# A nanobody at the strands and loops of a SnoaL-like domain

The target is a bacterial SnoaL-like domain-containing protein: MLTQEAIKELAIDWYKKLDVHVPMVEVLPLLADAELEMVFPEATVYGYAGFEGWFQRVIRIFFDEVHTVKSVESEISGDKATVKVVVQWEASVWNAPEPFSKRIKCDAFQTWEVKLNDAGKVIISKYIVDGLEYHEGSATL

The starting binder is a nanobody: QVQLQESGGGLVQAGGSLRLSCAVSGITSNFYIMYWYRQAPGKQRELVAIIYYNGGTKYADSAKGRFTISRDNTKNTVYLQMDNLKPEDTAVYYCNARYRGKDYWGQGTQVTVSS

In silico complex, binder last:
Amino acid sequence: MLTQEAIKELAIDWYKKLDVHVPMVEVLPLLADAELEMVFPEATVYGYAGFEGWFQRVIRIFFDEVHTVKSVESEISGDKATVKVVVQWEASVWNAPEPFSKRIKCDAFQTWEVKLNDAGKVIISKYIVDGLEYHEGSATL
Amino acid sequence: QVQLQESGGGLVQAGGSLRLSCAVSGITSNFYIMYWYRQAPGKQRELVAIIYYNGGTKYADSAKGRFTISRDNTKNTVYLQMDNLKPEDTAVYYCNARYRGKDYWGQGTQVTVSS
């Protein structure tokens, strides 16, 4: 039921949805609600409401996003798992009326907790950015 | 070369207070998460408190209302203020930093609370 492959597929699906800025309705099924905790560089948010505030903000700030998954390693215990992700994040930001945008390129180190929901789908219940390692020449947050 | 060093442990009477410190070296940014754990003799290590790089905190039920975690980024040091100590708080206290996907541990500091 909960497998390494299902967790990897979740990670790929999650970042693909982030990259193309899908509507909220398409990303929420990947997340727990009541127990969701997400720790980002700028804020810790809880539940769908907290995630919405973060998501709506970041999709308006960043464009041309590319997440490249470097690794997904899981420790599965029953219907739950701790997951370590390394992902390269690229994004552009433009502070109007500046003549040029800035480009961010970094490796993000993340720890997730995932579980099976009642429908047997893998969802994220904890999402922690543990660190960012900026590539040479990158803008910084 | 990341190193964590706990200090501030000792013997204290019930109802007293202690302030533990965890000095962090080998990390040049504030972008790490700090945990305090404790382990009493014959028991499993248990989480006491968390402080995130963005200022958020969490506490175990046994610590809520009595313990306060804080950080001083200018000194690269994290503190655990422990008030109204009880004999059941007797344990070795460890700091643990989560940084760039890795966990780093200090060697621990003994806290002994006498009745």

Numbering runs sequentially along each chain, without an antibody numbering scheme. The site on the target comprises the strands flanking the P41–E42 loop, a strand running from V129 to Y134, and further strand residues including K84, F109 and T111. Initially, the binder's CDR2 loop lies against target residues V39 to T44, CDR1 reaches P41 and L132, and CDR3 faces the acidic D130 and E133.

All complexes described here are modeled, and every binding outcome is a prediction drawn from them, not a measurement. Each variant is built on the running best, initially the starting design, and compared with it.

## The aromatic and charged contacts

The first variant combines Y52F and G56R in CDR2. Binder Y52 hydrogen-bonds to target E37 and rests on V39, while binder G56 has no lasting contact. Predicted binding is greatly reduced. The variant cannot be placed reliably on the target, so the lost hydroxyl and the bulky arginine are both possible causes.

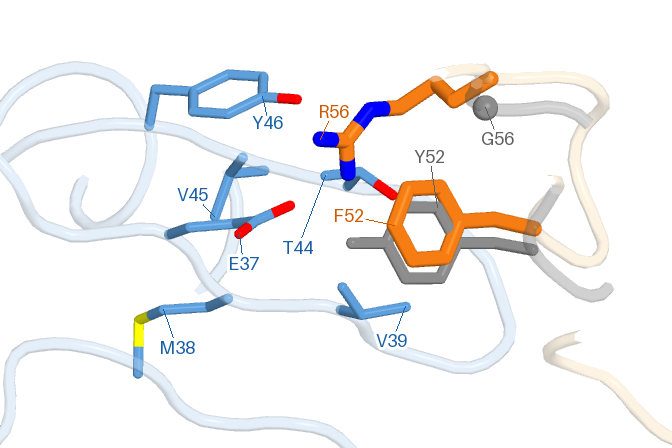
Y52F and G56R overlaid on the earlier pose, with old side chains gray, new ones orange, and target residues, including E37, V39 and T44, blue. The close-ups each come from a single predicted structure, whose polar contacts are dashed; the text follows the consensus of the predictions, so the two can differ.

Y53L and R98S alter two loops at once. Binder Y53 lies against target V39, F40, P41 and V129 and bonds to the V129 backbone, while binder R98 forms a salt bridge with D130 and a hydrogen bond with T111. The pair is predicted to be very harmful. No dependable pose emerges, perhaps because aromatic packing and charge pairing disappear together.

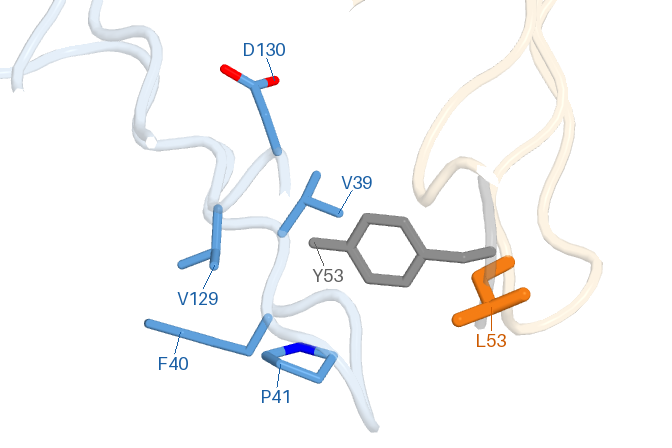
Y53L beside target V39, F40, P41 and V129.

F31W enlarges a CDR1 ring that touches target P41, G131 and L132, and R98T shortens the partner of target D130. These mutations are predicted to weaken binding. The new contacts are uncertain, although loss of the arginine again offers a plausible explanation.

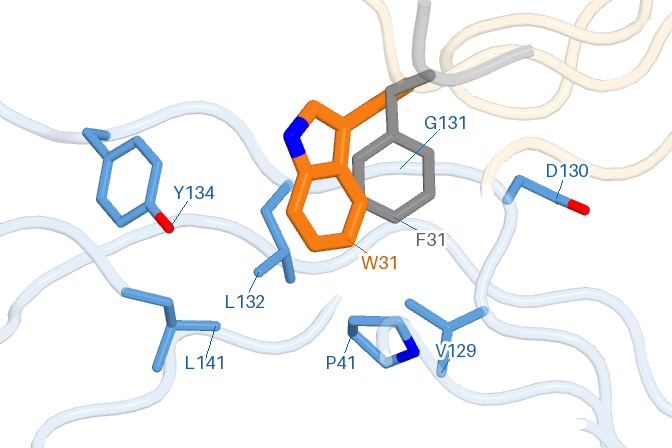
F31W near target P41, G131 and L132.

Next come I33N and N54E. Binder I33 only grazes target I128 and D130, whereas binder N54 touches A43 and hydrogen-bonds to T44 and the F40 backbone. Predicted binding falls sharply. The complex is poorly defined; glutamate may be unwelcome near target E42, or the hydrophobic isoleucine may support the binder's own loops.

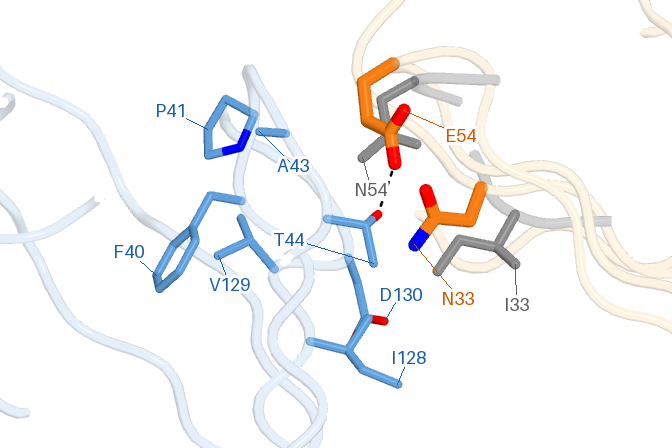
I33N and N54E with target F40, A43, T44, I128 and D130.

Y53F removes the hydroxyl from the ring beside target V129, and N54G removes the side chain beside target A43 and T44. Together they are predicted to weaken binding greatly. No clear binding mode is found. Glycine may loosen CDR2, but its effect is not isolated.

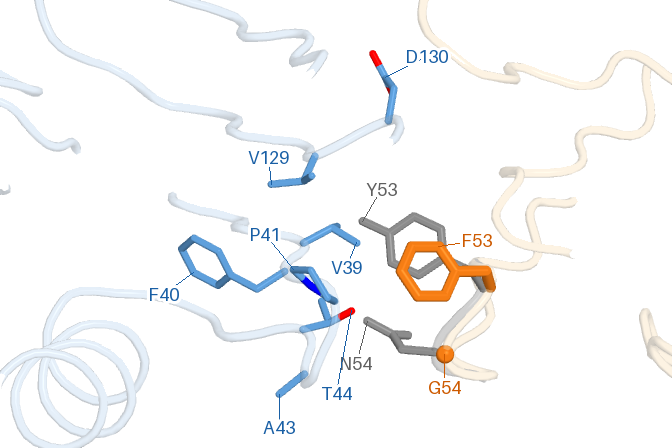
Y53F and N54G superimposed on the earlier pose, near target F40, T44 and V129.

Another variant adds a hydroxyl to the ring on target P41 through F31Y, and takes one from the partner of target E37 through Y52F. The exchange is predicted to be highly harmful, and its geometry remains unresolved. Both variants containing Y52F fare badly, which suggests, without proving, that this hydroxyl matters.

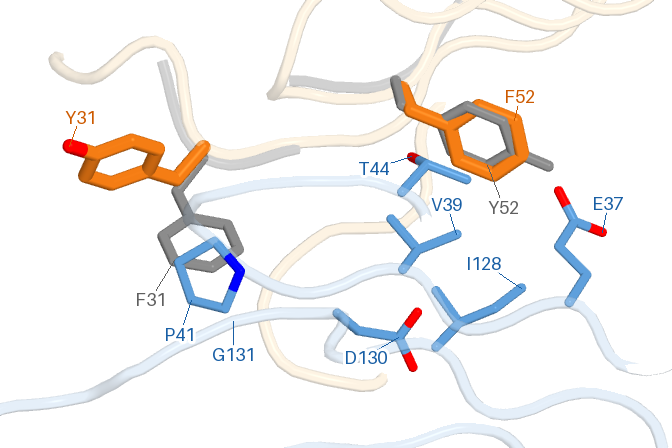
F31Y and Y52F laid onto the earlier pose, with target E37, V39 and P41.

In CDR3, R100N replaces a residue that lies on target F109 and forms a salt bridge with E133. The accompanying G101K replaces one that skims target K84, F109 and D130. Predicted binding is much reduced. Without a trustworthy pose, one can only infer a cost from losing the salt bridge or bringing lysine near target K84.

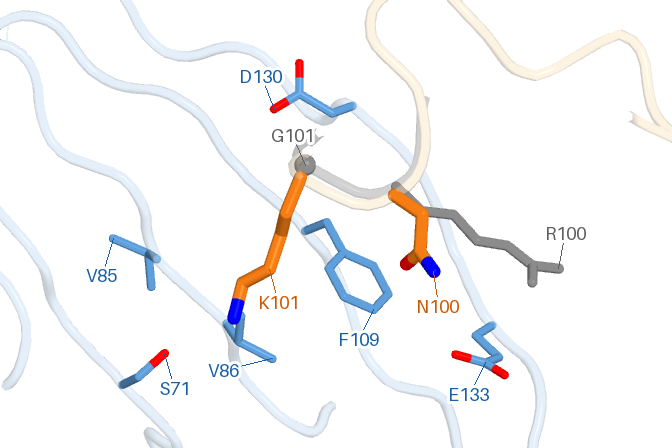
R100N and G101K overlaid on the earlier pose, near target F109, D130 and E133.

## Around target P41 and L132

F31K and Y53F, still made on the starting design, change the two rings that share target P41, one also touching L132 and the other V129. Predicted binding is improved, and this variant becomes the running best. Binder K31 lies against target L132, and their backbones form a hydrogen bond. Binder F53 covers target P41 and V129 through L132, while binder I33, Y52 and N54 gain packing on D130, I128 and P41, respectively. Lysine forms no salt bridge, so the benefit probably comes from a closer fit of the loops.

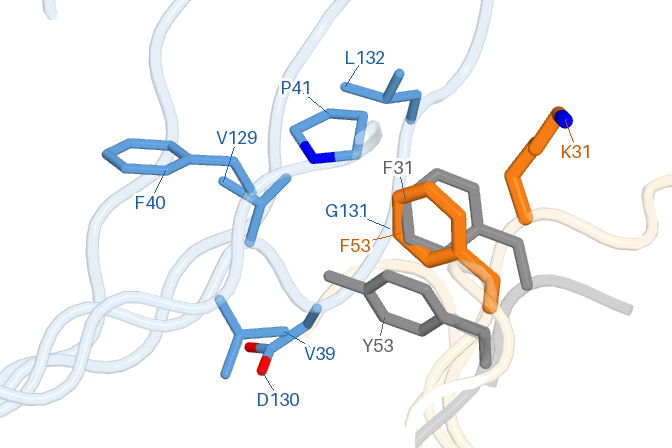
F31K and Y53F with target P41, V129, G131 and L132.

On this background, Y32N changes a residue in faint contact with target D130 and G131. N54I changes one that touches target P41 and bonds to T44 and the F40 backbone. The pair is predicted to be helpful and is carried forward. Binder N32 still makes little contact, but I54 nestles against target P41, E42 and L141 and forms a main-chain hydrogen bond with P41. Binder Y52 trades target I128 for P41, E42 and A43, while some CDR1 packing is lost. A branched hydrocarbon plausibly suits the proline and leucine surface, although either mutation could contribute.

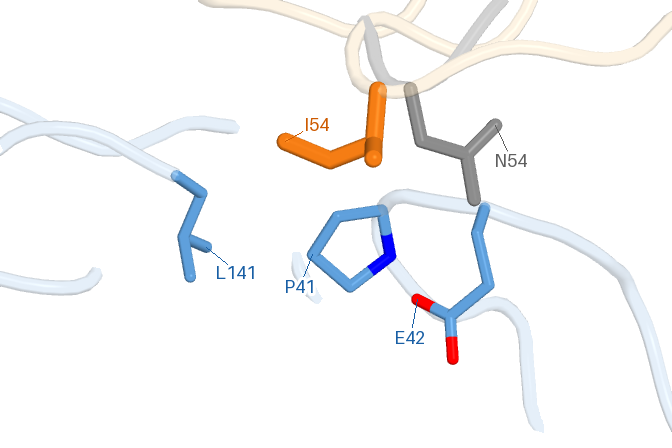
N54I near target P41, E42 and L141, with the old binder laid onto the new pose.

I33A and R98K both affect partners of target D130, which now bonds to the backbone of binder I33 and touches binder R98. They are predicted to weaken binding severely. No reliable placement results, suggesting that keeping a backbone and a positive charge is not enough when the side chains change shape.

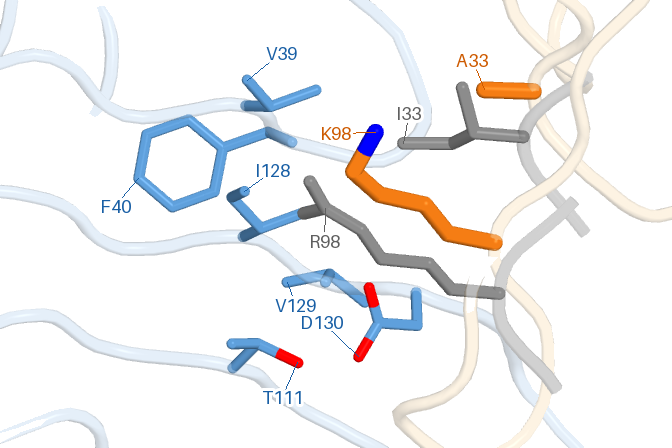
I33A and R98K with target V39, T111, I128 and D130.

F53V shrinks the residue covering target P41, G131 and L132, while R100E reverses the charge beside target F109 and E133. Predicted binding drops steeply. Binder V53 retains P41 and L132 but loses G131, and binder E100 has no stable contact. Hydrogen bonds from binder Y99 to target E133 and from binder G101 to target K84 also vanish. Repulsion from the acidic strand is a likely contributor.

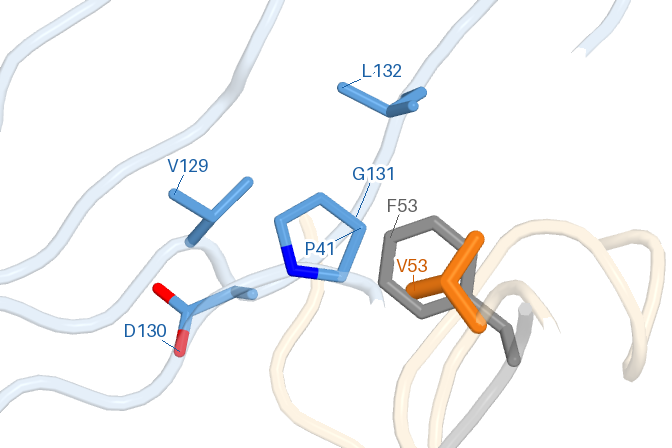
F53V beside target P41, G131 and L132.

K31F and F53Y restore two starting residues. In the running best, binder K31 bonds to the target L132 backbone and touches Y134, while binder F53 sits on P41, G131 and L132. The reversal is predicted to strengthen binding and gives a new running best. The pose shifts: binder F31 makes only glancing contact, while Y53 meets target P41, L132, Y134 and L141 and hydrogen-bonds to Y134. Binder T28, N30 and N32 gain hydrogen bonds to target E133, L132 and F40, respectively, as binder I33 loses its bond to D130, R98 its packing there, and K58 its bond to Y46. Since the opposite exchange helps earlier, the preferred residues apparently depend on binder positions 32 and 54.

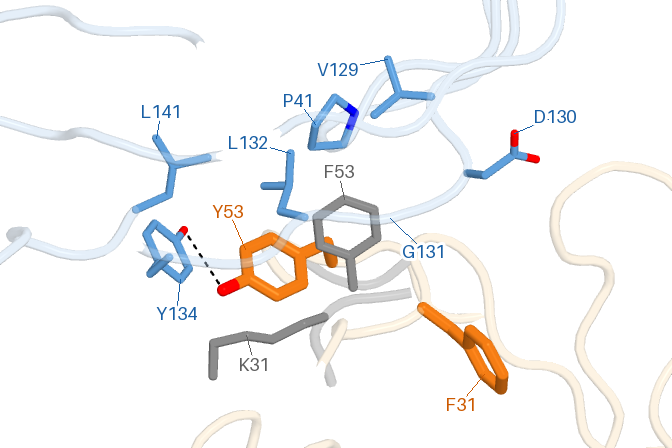
K31F and F53Y with target P41, L132, Y134 and L141.

## The D130 strand and its neighboring loop

N32W replaces a residue that now rests on target D130 and bonds to the backbones of F40, V129 and D130. With it, I54R replaces the residue against target P41, E42 and L141. The combination is predicted to be very harmful. The binder finds no convincing position, possibly because the larger side chains cannot fit these close contacts.

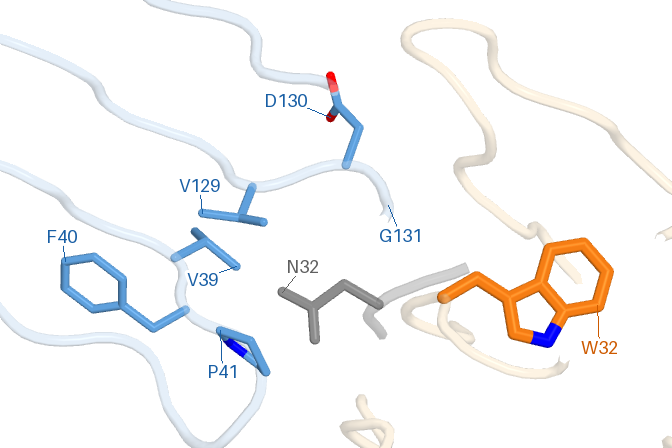
N32W near target F40, V129 and D130.

Y52M and Y53W change adjacent tyrosines. The first lines target P41 through T44 and bonds to T44, and the second spans P41, L132, Y134 and L141. Predicted binding is greatly reduced, and new contacts cannot be assigned. Methionine lacks the ring and hydroxyl, while tryptophan may be too large.

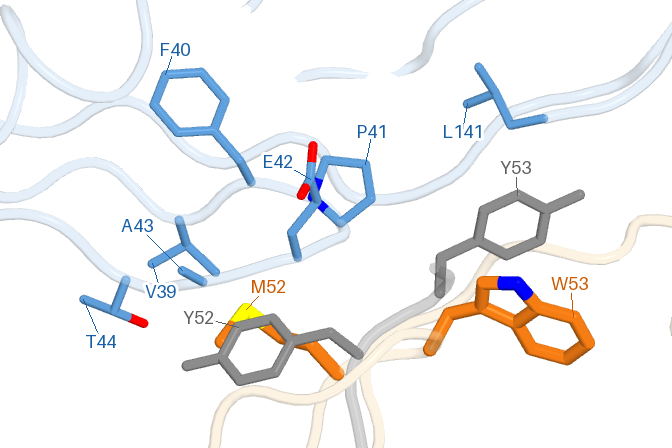
Y52M and Y53W with target P41, E42, T44 and L141.

S29A alters a residue that brushes target F109, L132 and E133, and Y99T removes a ring lying on target D130. They are predicted to weaken binding markedly. Binder A29 remains peripheral, T99 scarcely reaches D130, and packing is lost between binder Y52 and target T44 and between binder R100 and target F109. The ring may brace the wider interface, although the serine could also help shape CDR1.

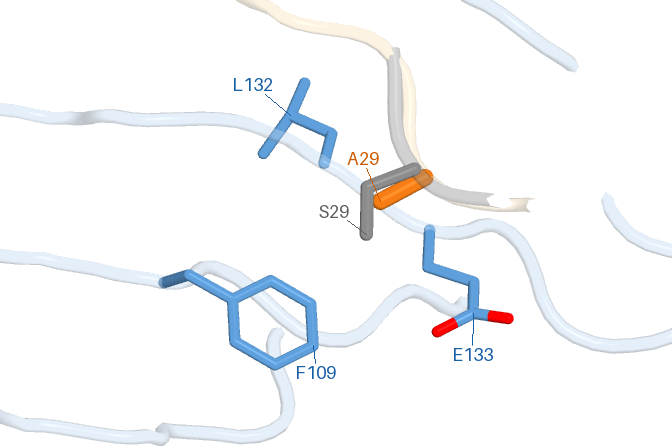
S29A beside target F109, L132 and E133.

Y53W and Y99H replace the tyrosines that meet target Y134 and D130, respectively. This pairing is predicted to be strongly harmful. No well-defined complex explains why, but the result is consistent with a preference for tyrosine at one or both positions in this pose.

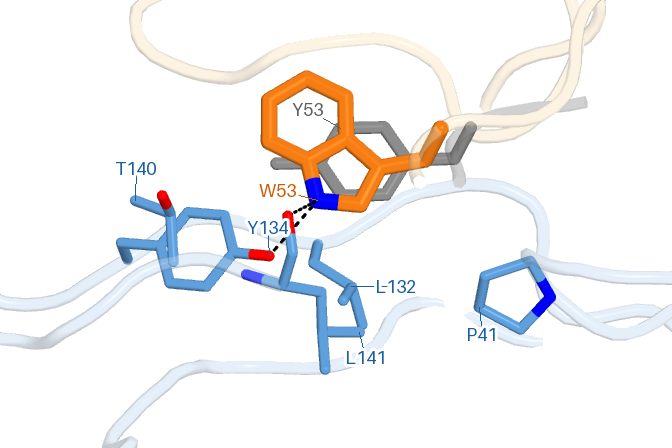
Y53W near target P41, L132, Y134 and L141.

## The interface as a whole

The overall best design is the variant produced by K31F and F53Y: QVQLQESGGGLVQAGGSLRLSCAVSGITSNFNIMYWYRQAPGKQRELVAIIYYIGGTKYADSAKGRFTISRDNTKNTVYLQMDNLKPEDTAVYYCNARYRGKDYWGQGTQVTVSS

It differs from the start only by Y32N and N54I, yet its predicted binding is greatly improved and its interface is modeled with confidence.

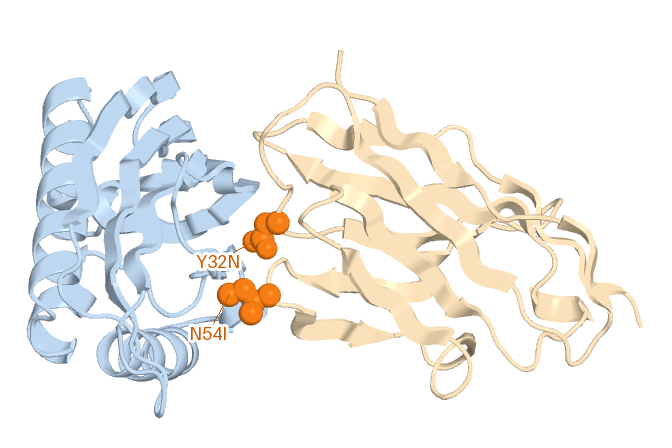
The whole final complex, with the target pale blue, the binder pale orange, and the side chains introduced by Y32N and N54I as orange spheres.

The predictions favor a binder that hydrogen-bonds to the target's exposed backbone and packs around P41. In CDR1, this means a compact polar residue, asparagine, at position 32 for the backbones of target F40, V129 and D130, supported by binder T28, N30 and the hydrophobic I33. In CDR2, it means tyrosines at 52 and 53, which combine packing with hydrogen bonds to target T44 and Y134, and a branched hydrophobic residue at 54 toward P41 and L141. In CDR3, the favored residues are Y99 against target D130 and R100 across K84, F109 and D130.

Because the mutations come in pairs, individual preferences remain inferences. Binder position 31 accepts phenylalanine or lysine depending on context, and R98 appears worth keeping, although the final contacts do not explain why. The predictions disfavor bulk at binder position 32, smaller residues at 33 or 99, loss of the tyrosine at 52, aliphatic residues or tryptophan at 53, glycine or a charge at 54, and removal or reversal of the positive charge at 100.